Mutating a minibinder against a cyanobacterial R3H domain protein

The target was a single-stranded nucleic acid binding R3H domain-containing protein from Cyanobacteriota.

Target sequence: MSETKIQQGQQWLEELLQLIALPASVTPEVLPEAEGGDGFWLKINHEDLSEAQIMRVIGERGTTIDALQYLTNITLNHGIPREEQHPFTVDIGNYRQKRLSELEAIANEVAARVQDTGEEEAIENLSSAERRQMHTFFKEFGNLDTESRGQEPNRNLVVSLRP

Starting binder sequence: ELEEIFEEFEKFAKEFLKKFKVPGDDPDDELEQIAEAFGTLFELIVKESSEEEAEITFIKVFKLFKRRVKKR

Backbone model:
């Protein structure tokens, strides 16, 4: 039964949020993943937080909420056999859906320009999680390659025509 | 002082990852990712706290992670 593990994630995240002075309840939800299997969503209740606190949970370009998600995954899935592991997603107020739509718009614009000009283009100011998400998105175009170049915080996603 | 606190947390994160041998690609990449994530948390705490309050909070956060990772 996965309910115990997602509840452990819920409780762990709520305790962390309290310690860092951003106290909010967390709503657990099991949802199917695009890659197959189930994912554990931990939704931070934004109604418990001020607008300033919500912005702090998200962080500049989502870096804070991505860090929370990363730390949740490595902590809660630690010591669990790979086939029993479930990915945790940490969200607040539909941030993930809104950000996904923004990134898709950027990707479509870049894809159109690269396909039209044949010249590679770099997408800047993406978190590491966002670069991974964009890699997956660009695979759907079939004729585009992506490569991460540079070092954080100046690591870019470079989009080019597939040879 | 604040930079020393960040360095201590990053060192702890690297020892944390090394102890548990995260399966996957490049272990140096995993160490860098966990250090970055902890660094982000520490920046969040420091923005809203005095240096002394931030240190106490960091210790409590580390204990939370240690409890979850230690299995007996």
């Amino acid at each position: 039964m996965s309910e115990t593990k997602i509840q452990q994630g819920q409780q762990w995240l709520e305790e962390l949020l309290q310690l860092i002075a951003l106290p909010a309840s967390v709503t657990p939800e099991v949802l199917p993943e695009a890659e197959g299997g189930d994912g554990f969503w931990l939704k931070i209740n934004h109604e418990d937080l001020s607008e300033a606190q919500i912005m702090r949970v998200i962080g500049e370009r989502g870096t804070t909420i991505d860090a929370l998600q990363y730390l949740t995954n490595i902590t809660l899935n630690h010591g669990i056999p790979r086939e029993e592991q479930h990915p945790f997603t940490v969200d607040i107020g539909n941030y993930r859906q809104k950000r996904l739509s923004e990134l898709e718009a950027i990707a479509n614009e870049v894809a159109a320009r690269v396909q039209d000009t044949g010249e590679e283009e770099a997408i800047e100011n993406l978190s590491s999680a966002e670069r991974r998400q964009m890699h997956t998105f660009f695979k759907e175009f079939g004729n585009l390659d992506t490569e991460s170049r540079g070092q954080e915080p100046n690591r870019n996603l470079v989009v080019s025509l597939r040879p | 002082e604040l930079e020393e606190i960040f360095e201590e947390f990053e060192k702890f994160a690297k020892e944390f990852l090394k102890k548990f041998k995260v399966p996957g690609d490049d272990p140096d990449d995993e160490l860098e990712q966990i250090a970055e994530a902890f660094g982000t948390l520490f920046e969040l705490i420091v923005k809203e706290s005095s240096e002394e309050e931030a240190e106490i909070t960091f210790i409590k956060v580390f204990k939370l992670f240690k409890r979850r990772v230690k299995k007996r």

All structures and binding effects described here are computed estimates that only experiment could confirm.

Trial 1. R68N shortened an arginine in the binder's helix 3 that hydrogen-bonded to target Q8 and lay against W12 and T75. The binder was predicted to be about as sticky as before, and the starting design remained the incumbent. Asparagine kept only the contacts with target W12 and T75, suggesting that the hydrogen bond was dispensable.

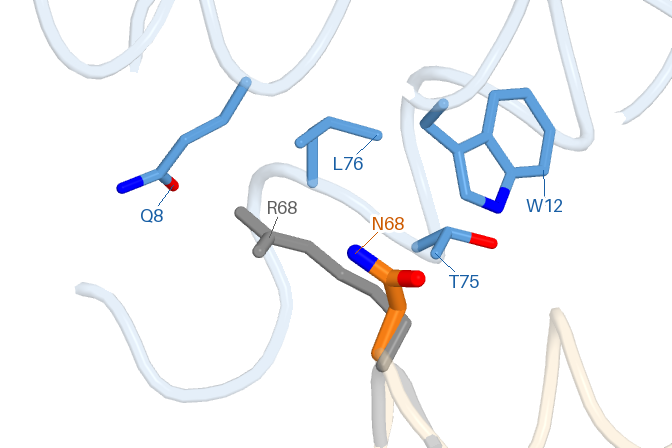
R68N near target Q8, W12 and T75, with the old side chain gray, the new one orange and target residues blue. Each close-up shows one of several predicted models, with close polar atoms joined by dashes; some don't hold up in repeat predictions, and the text doesn't count them.

Trial 2. F38Y and F65Y added hydroxyls to rings in helices 2 and 3. Both had touched target L71, and binder F65 also met target W12 and T75. Predicted affinity decreased, and the pair was dropped. Binder Y38 kept its contact, but Y65 traded its partners for target I74. Either hydroxyl may have been costly to bury against this largely nonpolar surface.

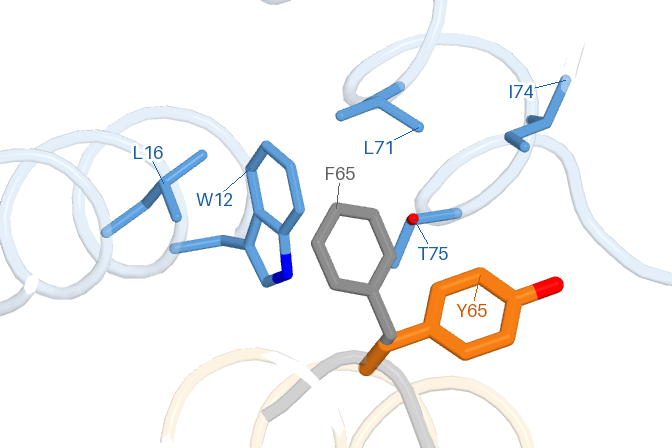
F65Y among target W12, L71, I74 and T75.

Trial 3. I45L altered a helix 2 residue resting on target I20, while R68Q replaced the arginine beside target Q8, W12 and T75. The modelled binder was superior and became the incumbent. Leucine retained target I20, glutamine touched target W12, T75 and L76, and helix 1 engaged target H78 more fully. That closer fit may have helped, though neither mutation could be credited alone.

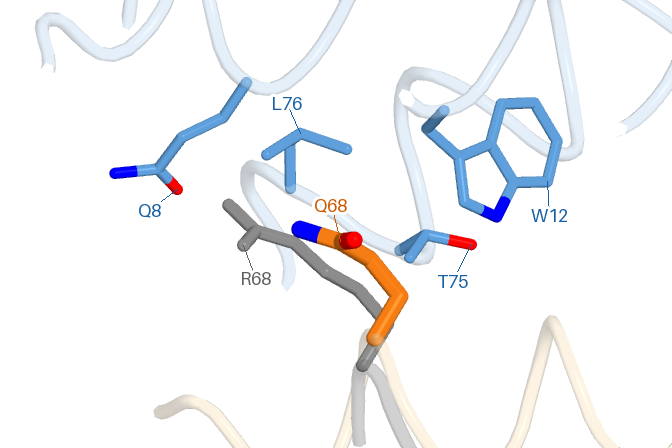
R68Q with target Q8, W12, T75 and L76.

Trial 4. F16W enlarged a helix 1 ring lying on target I74 and H78, and A37S added a hydroxyl in helix 2 against target A67 and L71. The binder became less sticky in the prediction, so the incumbent stayed. Both residues kept their partners and tryptophan hydrogen-bonded to target H78, but binder L17, F20 and R72 lost interactions with that histidine. Serine plausibly suited its nonpolar surroundings poorly.

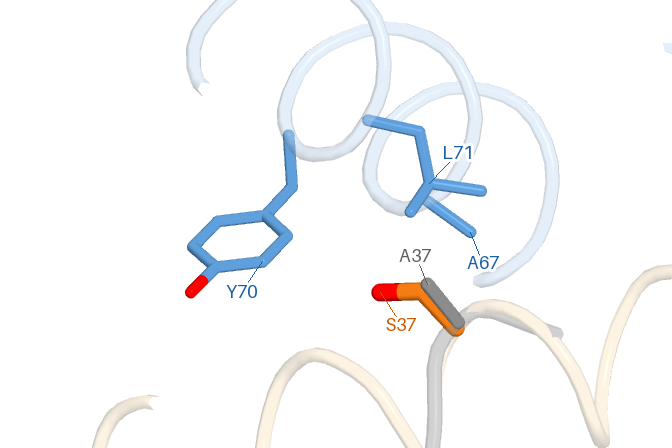
A37S beside target A67, Y70 and L71.

Trial 5. F20Y in helix 1 and R72N at the C-terminus changed residues that both touched and hydrogen-bonded to target H78. Computed affinity was roughly maintained, and neither was kept. Tyrosine lost the backbone hydrogen bond, while asparagine bonded to target K5 and the backbone of T75 and H78. The gains and losses perhaps balanced.

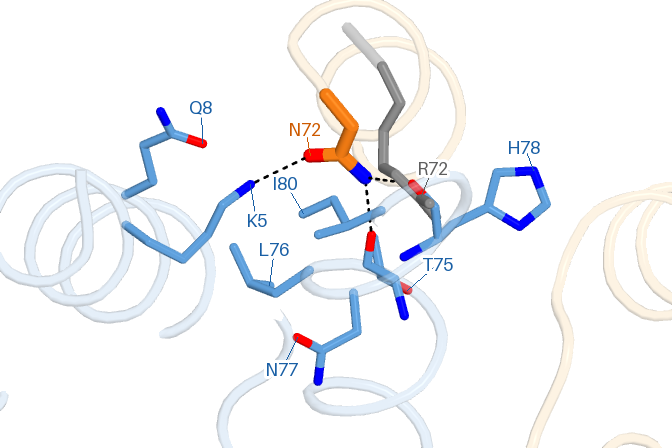
R72N near target K5, T75 and H78.

Trial 6. K21I and G24E altered the loop after helix 1, where the lysine only grazed target H78 and the glycine had no lasting contact. The variant was predicted to be inferior and was discarded. Neither new residue held the target, and binder F16 and L17 left target H78. The loop may have mattered by positioning helix 1.

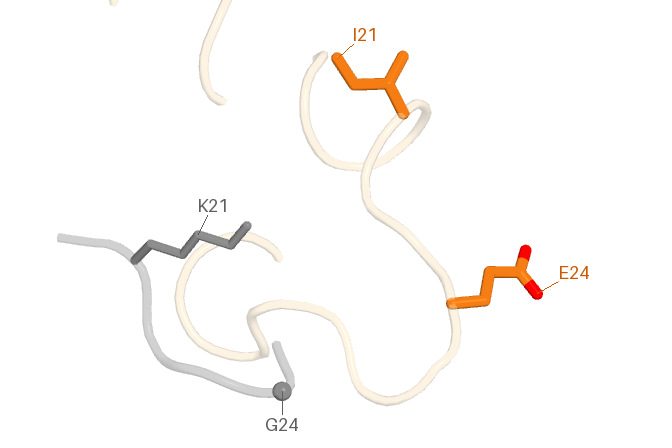
K21I and G24E, with the old binder laid onto the new pose and no target residue close enough to draw.

Trial 7. F20Y was tried alone, at the ring that leaned on target H78. Predicted stickiness was essentially unchanged, and the incumbent stood. Tyrosine preserved the backbone hydrogen bond to target H78 and also reached G79. This edge of the interface apparently accepted either ring.

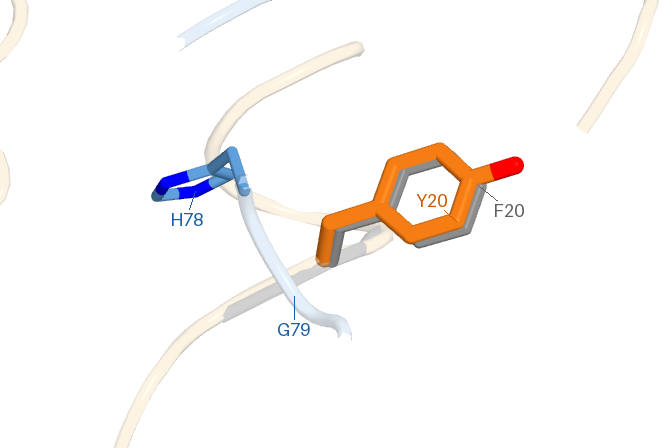
F20Y beside target H78 and G79.

Trial 8. Q33E put a charge on a helix 2 residue touching target Y70, and R72M replaced the arginine bonded to the backbone of target H78. Modelled affinity fell, and both were rejected. Glutamate formed a salt bridge with target R132, but methionine only brushed the surface, and binder L17 and F20 lost interactions with target H78. The weakened hold on that loop may have outweighed the new bridge.

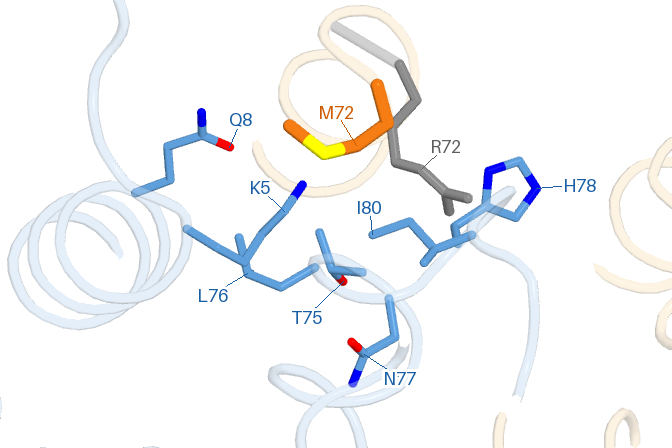
R72M near target K5, Q8, T75, L76 and H78.

Trial 9. E30M and T40V removed polar groups from helix 2. The glutamate had skimmed target Y70, I74 and H78, and the threonine sat on target T64 and A67. The design was computed to be the superior binder and became the incumbent. Methionine settled against target H78, and valine kept threonine's partners. Together they probably buried more nonpolar surface with less cost in displaced water.

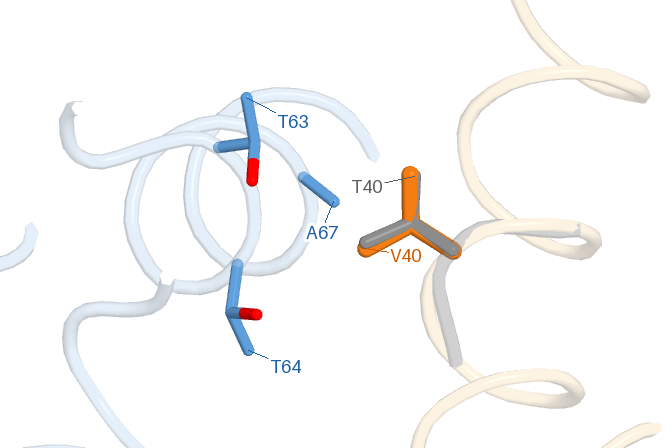
T40V facing target T63, T64 and A67.

Trial 10. V61R replaced a helix 3 valine nestled against target L16 and L19. It rendered the binder far less sticky in the model and was abandoned. Arginine found no stable partner, the pose shifted, and binder F16 lost target I74 and H78. The leucine patch presumably could not accommodate a long, charged side chain.

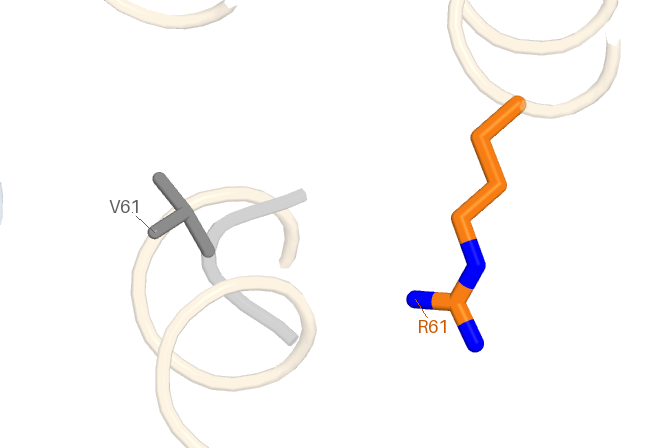
V61R, with the old binder laid onto the new pose and no target residue close enough to draw.

Trial 11. L17I changed a helix 1 leucine touching target H78, and L41D a helix 2 leucine touching target L16 and L71. Predicted affinity dropped sharply, leaving the incumbent in place. No reliable binding arrangement emerged, so new contacts could not be assigned. A carboxylate among leucines was the likelier cause, although isoleucine may have contributed.

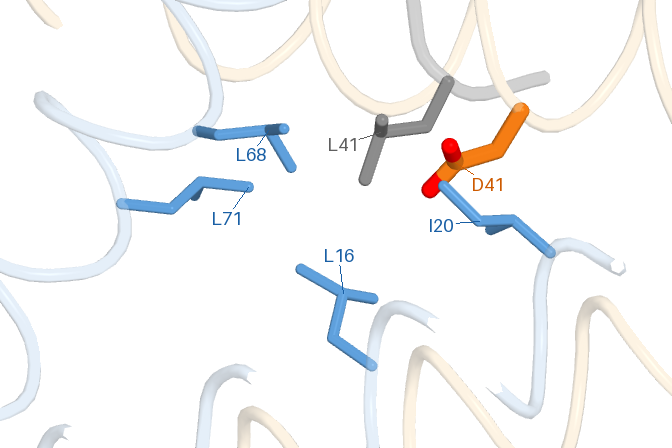
L41D with target L16, I20, L68 and L71.

Trial 12. Q33N shortened the glutamine lying along target Y70. The variant was expected to bind less well than the incumbent and was set aside. Asparagine still touched target Y70, while binder F16 lost target I74. These small changes did not clearly explain the decline.

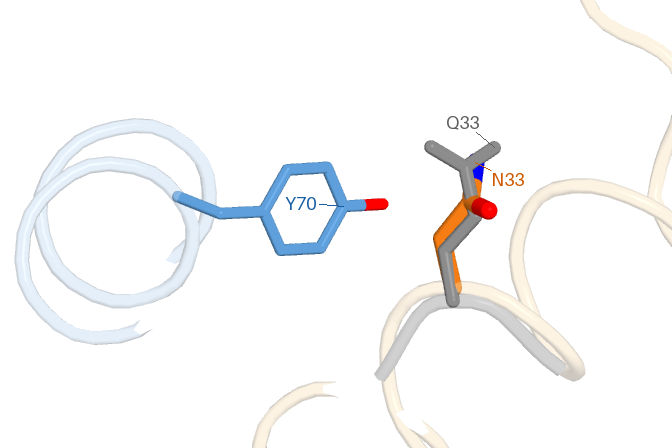
Q33N beside target Y70.

Trial 13. I34T replaced a helix 2 isoleucine against target Y70 and I74, and R67Q a helix 3 arginine salt-bridged to target E15. Predicted stickiness fell steeply, and neither was retained. Threonine hydrogen-bonded to target Y70 but lost I74, and glutamine made no lasting contact. One hydrogen bond apparently could not replace both nonpolar packing and a charge pair.

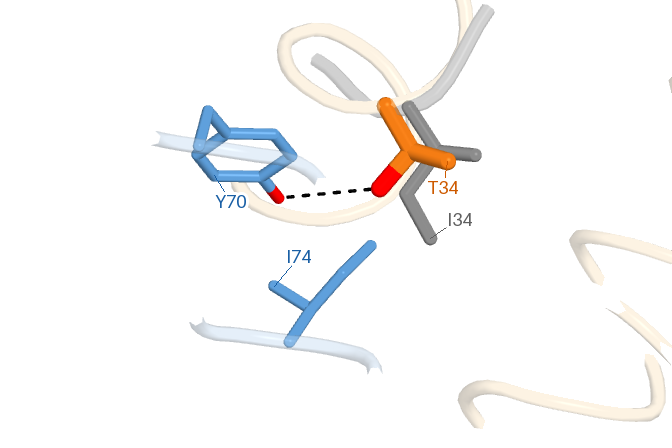
I34T near target Y70 and I74.

Trial 14. F16V removed the ring resting on target I74 and H78. Computed affinity decreased greatly, and the mutation was dropped. Valine reached only target H78, which binder L17 no longer touched. A large side chain seemed necessary to span this site and seat helix 1.

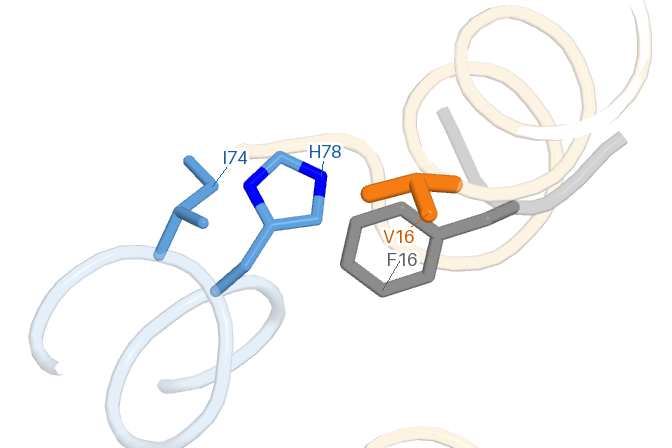
F16V with target I74 and H78.

Trial 15. L41Y and R67Y replaced the leucine against target L16 and L71 and the arginine paired with target E15. The modelled binder was far inferior, so the incumbent remained. Binder Y41 touched target L16, I20, A67, L68 and L71 and formed backbone hydrogen bonds, whereas Y67 made no stable contact. Crowding at position 41, the lost salt bridge, or both may have outweighed the added contacts.

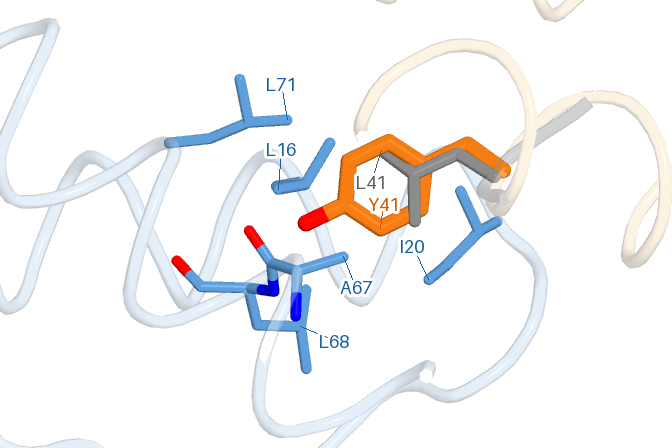
L41Y among target L16, I20, A67, L68 and L71.

Trial 16. F16W was tried alone, at the phenylalanine on target I74 and H78. The binder was predicted to be stickier and became the incumbent. Tryptophan kept both partners, and binder L17 gained target I74 and a backbone hydrogen bond to H78, although binder F20 and I34 lost contacts. The broader ring probably seated helix 1 better. This cast suspicion on A37S in trial 4, though the background had since changed.

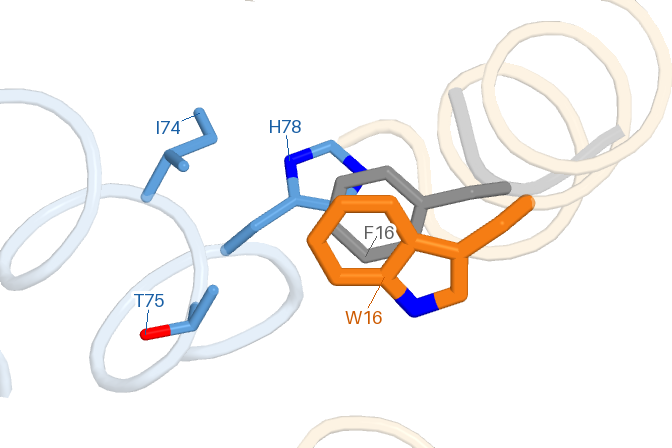
F16W against target I74, T75 and H78.

Trial 17. F65I replaced the helix 3 ring touching target W12 and T75. Modelled affinity fell markedly, and phenylalanine was retained. Isoleucine kept both partners, but binder L17 lost target I74 and H78. The smaller, branched side chain may have filled the site poorly and let the binder resettle.

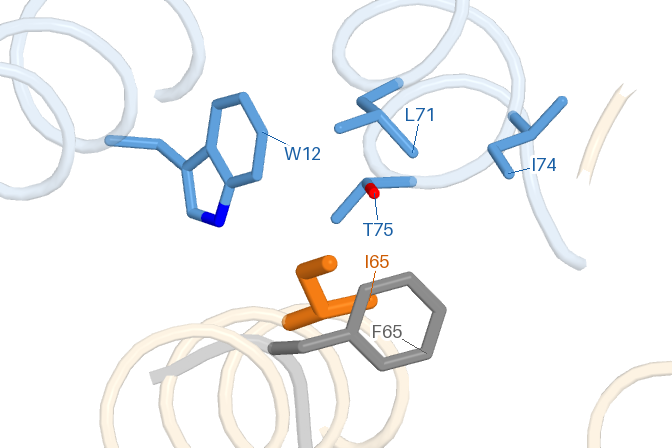
F65I among target W12, L71, I74 and T75.

Trial 18. Q33R placed a positive charge at the glutamine against target Y70. The variant was predicted to be on par with the incumbent and was not adopted. Arginine still touched target Y70 but came close to the like-charged target R132. Any repulsion was apparently small or offset.

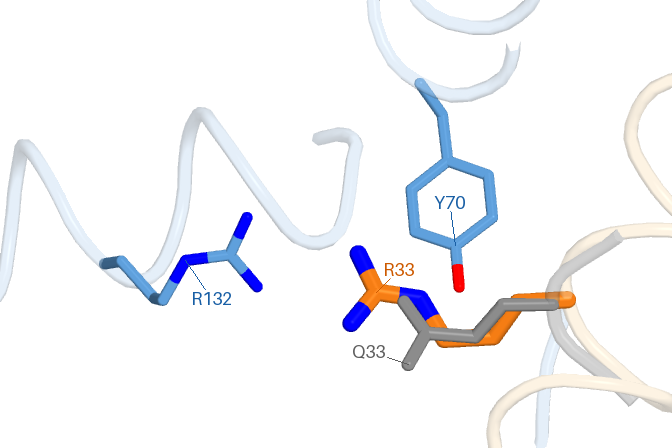
Q33R near target Y70 and R132.

The best design was that of trial 16, carrying F16W, E30M, T40V, I45L and R68Q. It had a confidently modelled interface and was predicted to bind far better than the starting design.

Final binder sequence: ELEEIFEEFEKFAKEWLKKFKVPGDDPDDMLEQIAEAFGVLFELLVKESSEEEAEITFIKVFKLFKRQVKKR

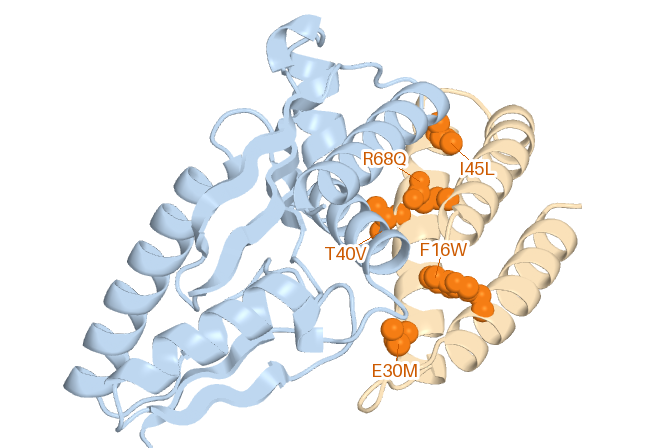
The final complex, with the target pale blue, the binder pale orange and side chains that differ from the start as orange spheres.

Against this target, the predictions favored a well-fitted nonpolar core. At binder position 16 they preferred a large aromatic on target I74 and H78, with tryptophan ahead of phenylalanine and valine far behind. They also favored phenylalanine at 65 against target W12 and T75, and valine at 61 on target L16 and L19. Evidence from paired mutations supported binder I34, A37 and L41 on the target's helical surface, with M30, V40 and L45 nearby.

At the rim, the predictions favored keeping binder R67 paired with target E15 and a hydrogen-bonding residue at 72 near target H78, although neither was tested alone. Position 20 accepted phenylalanine or tyrosine, position 68 accepted shorter amides, and position 33 accepted glutamine or arginine but fared worse with asparagine. The changes to avoid were charges or hydroxyls in the core, smaller residues at 16 or 65, and disturbances that drew helix 1 away from target H78.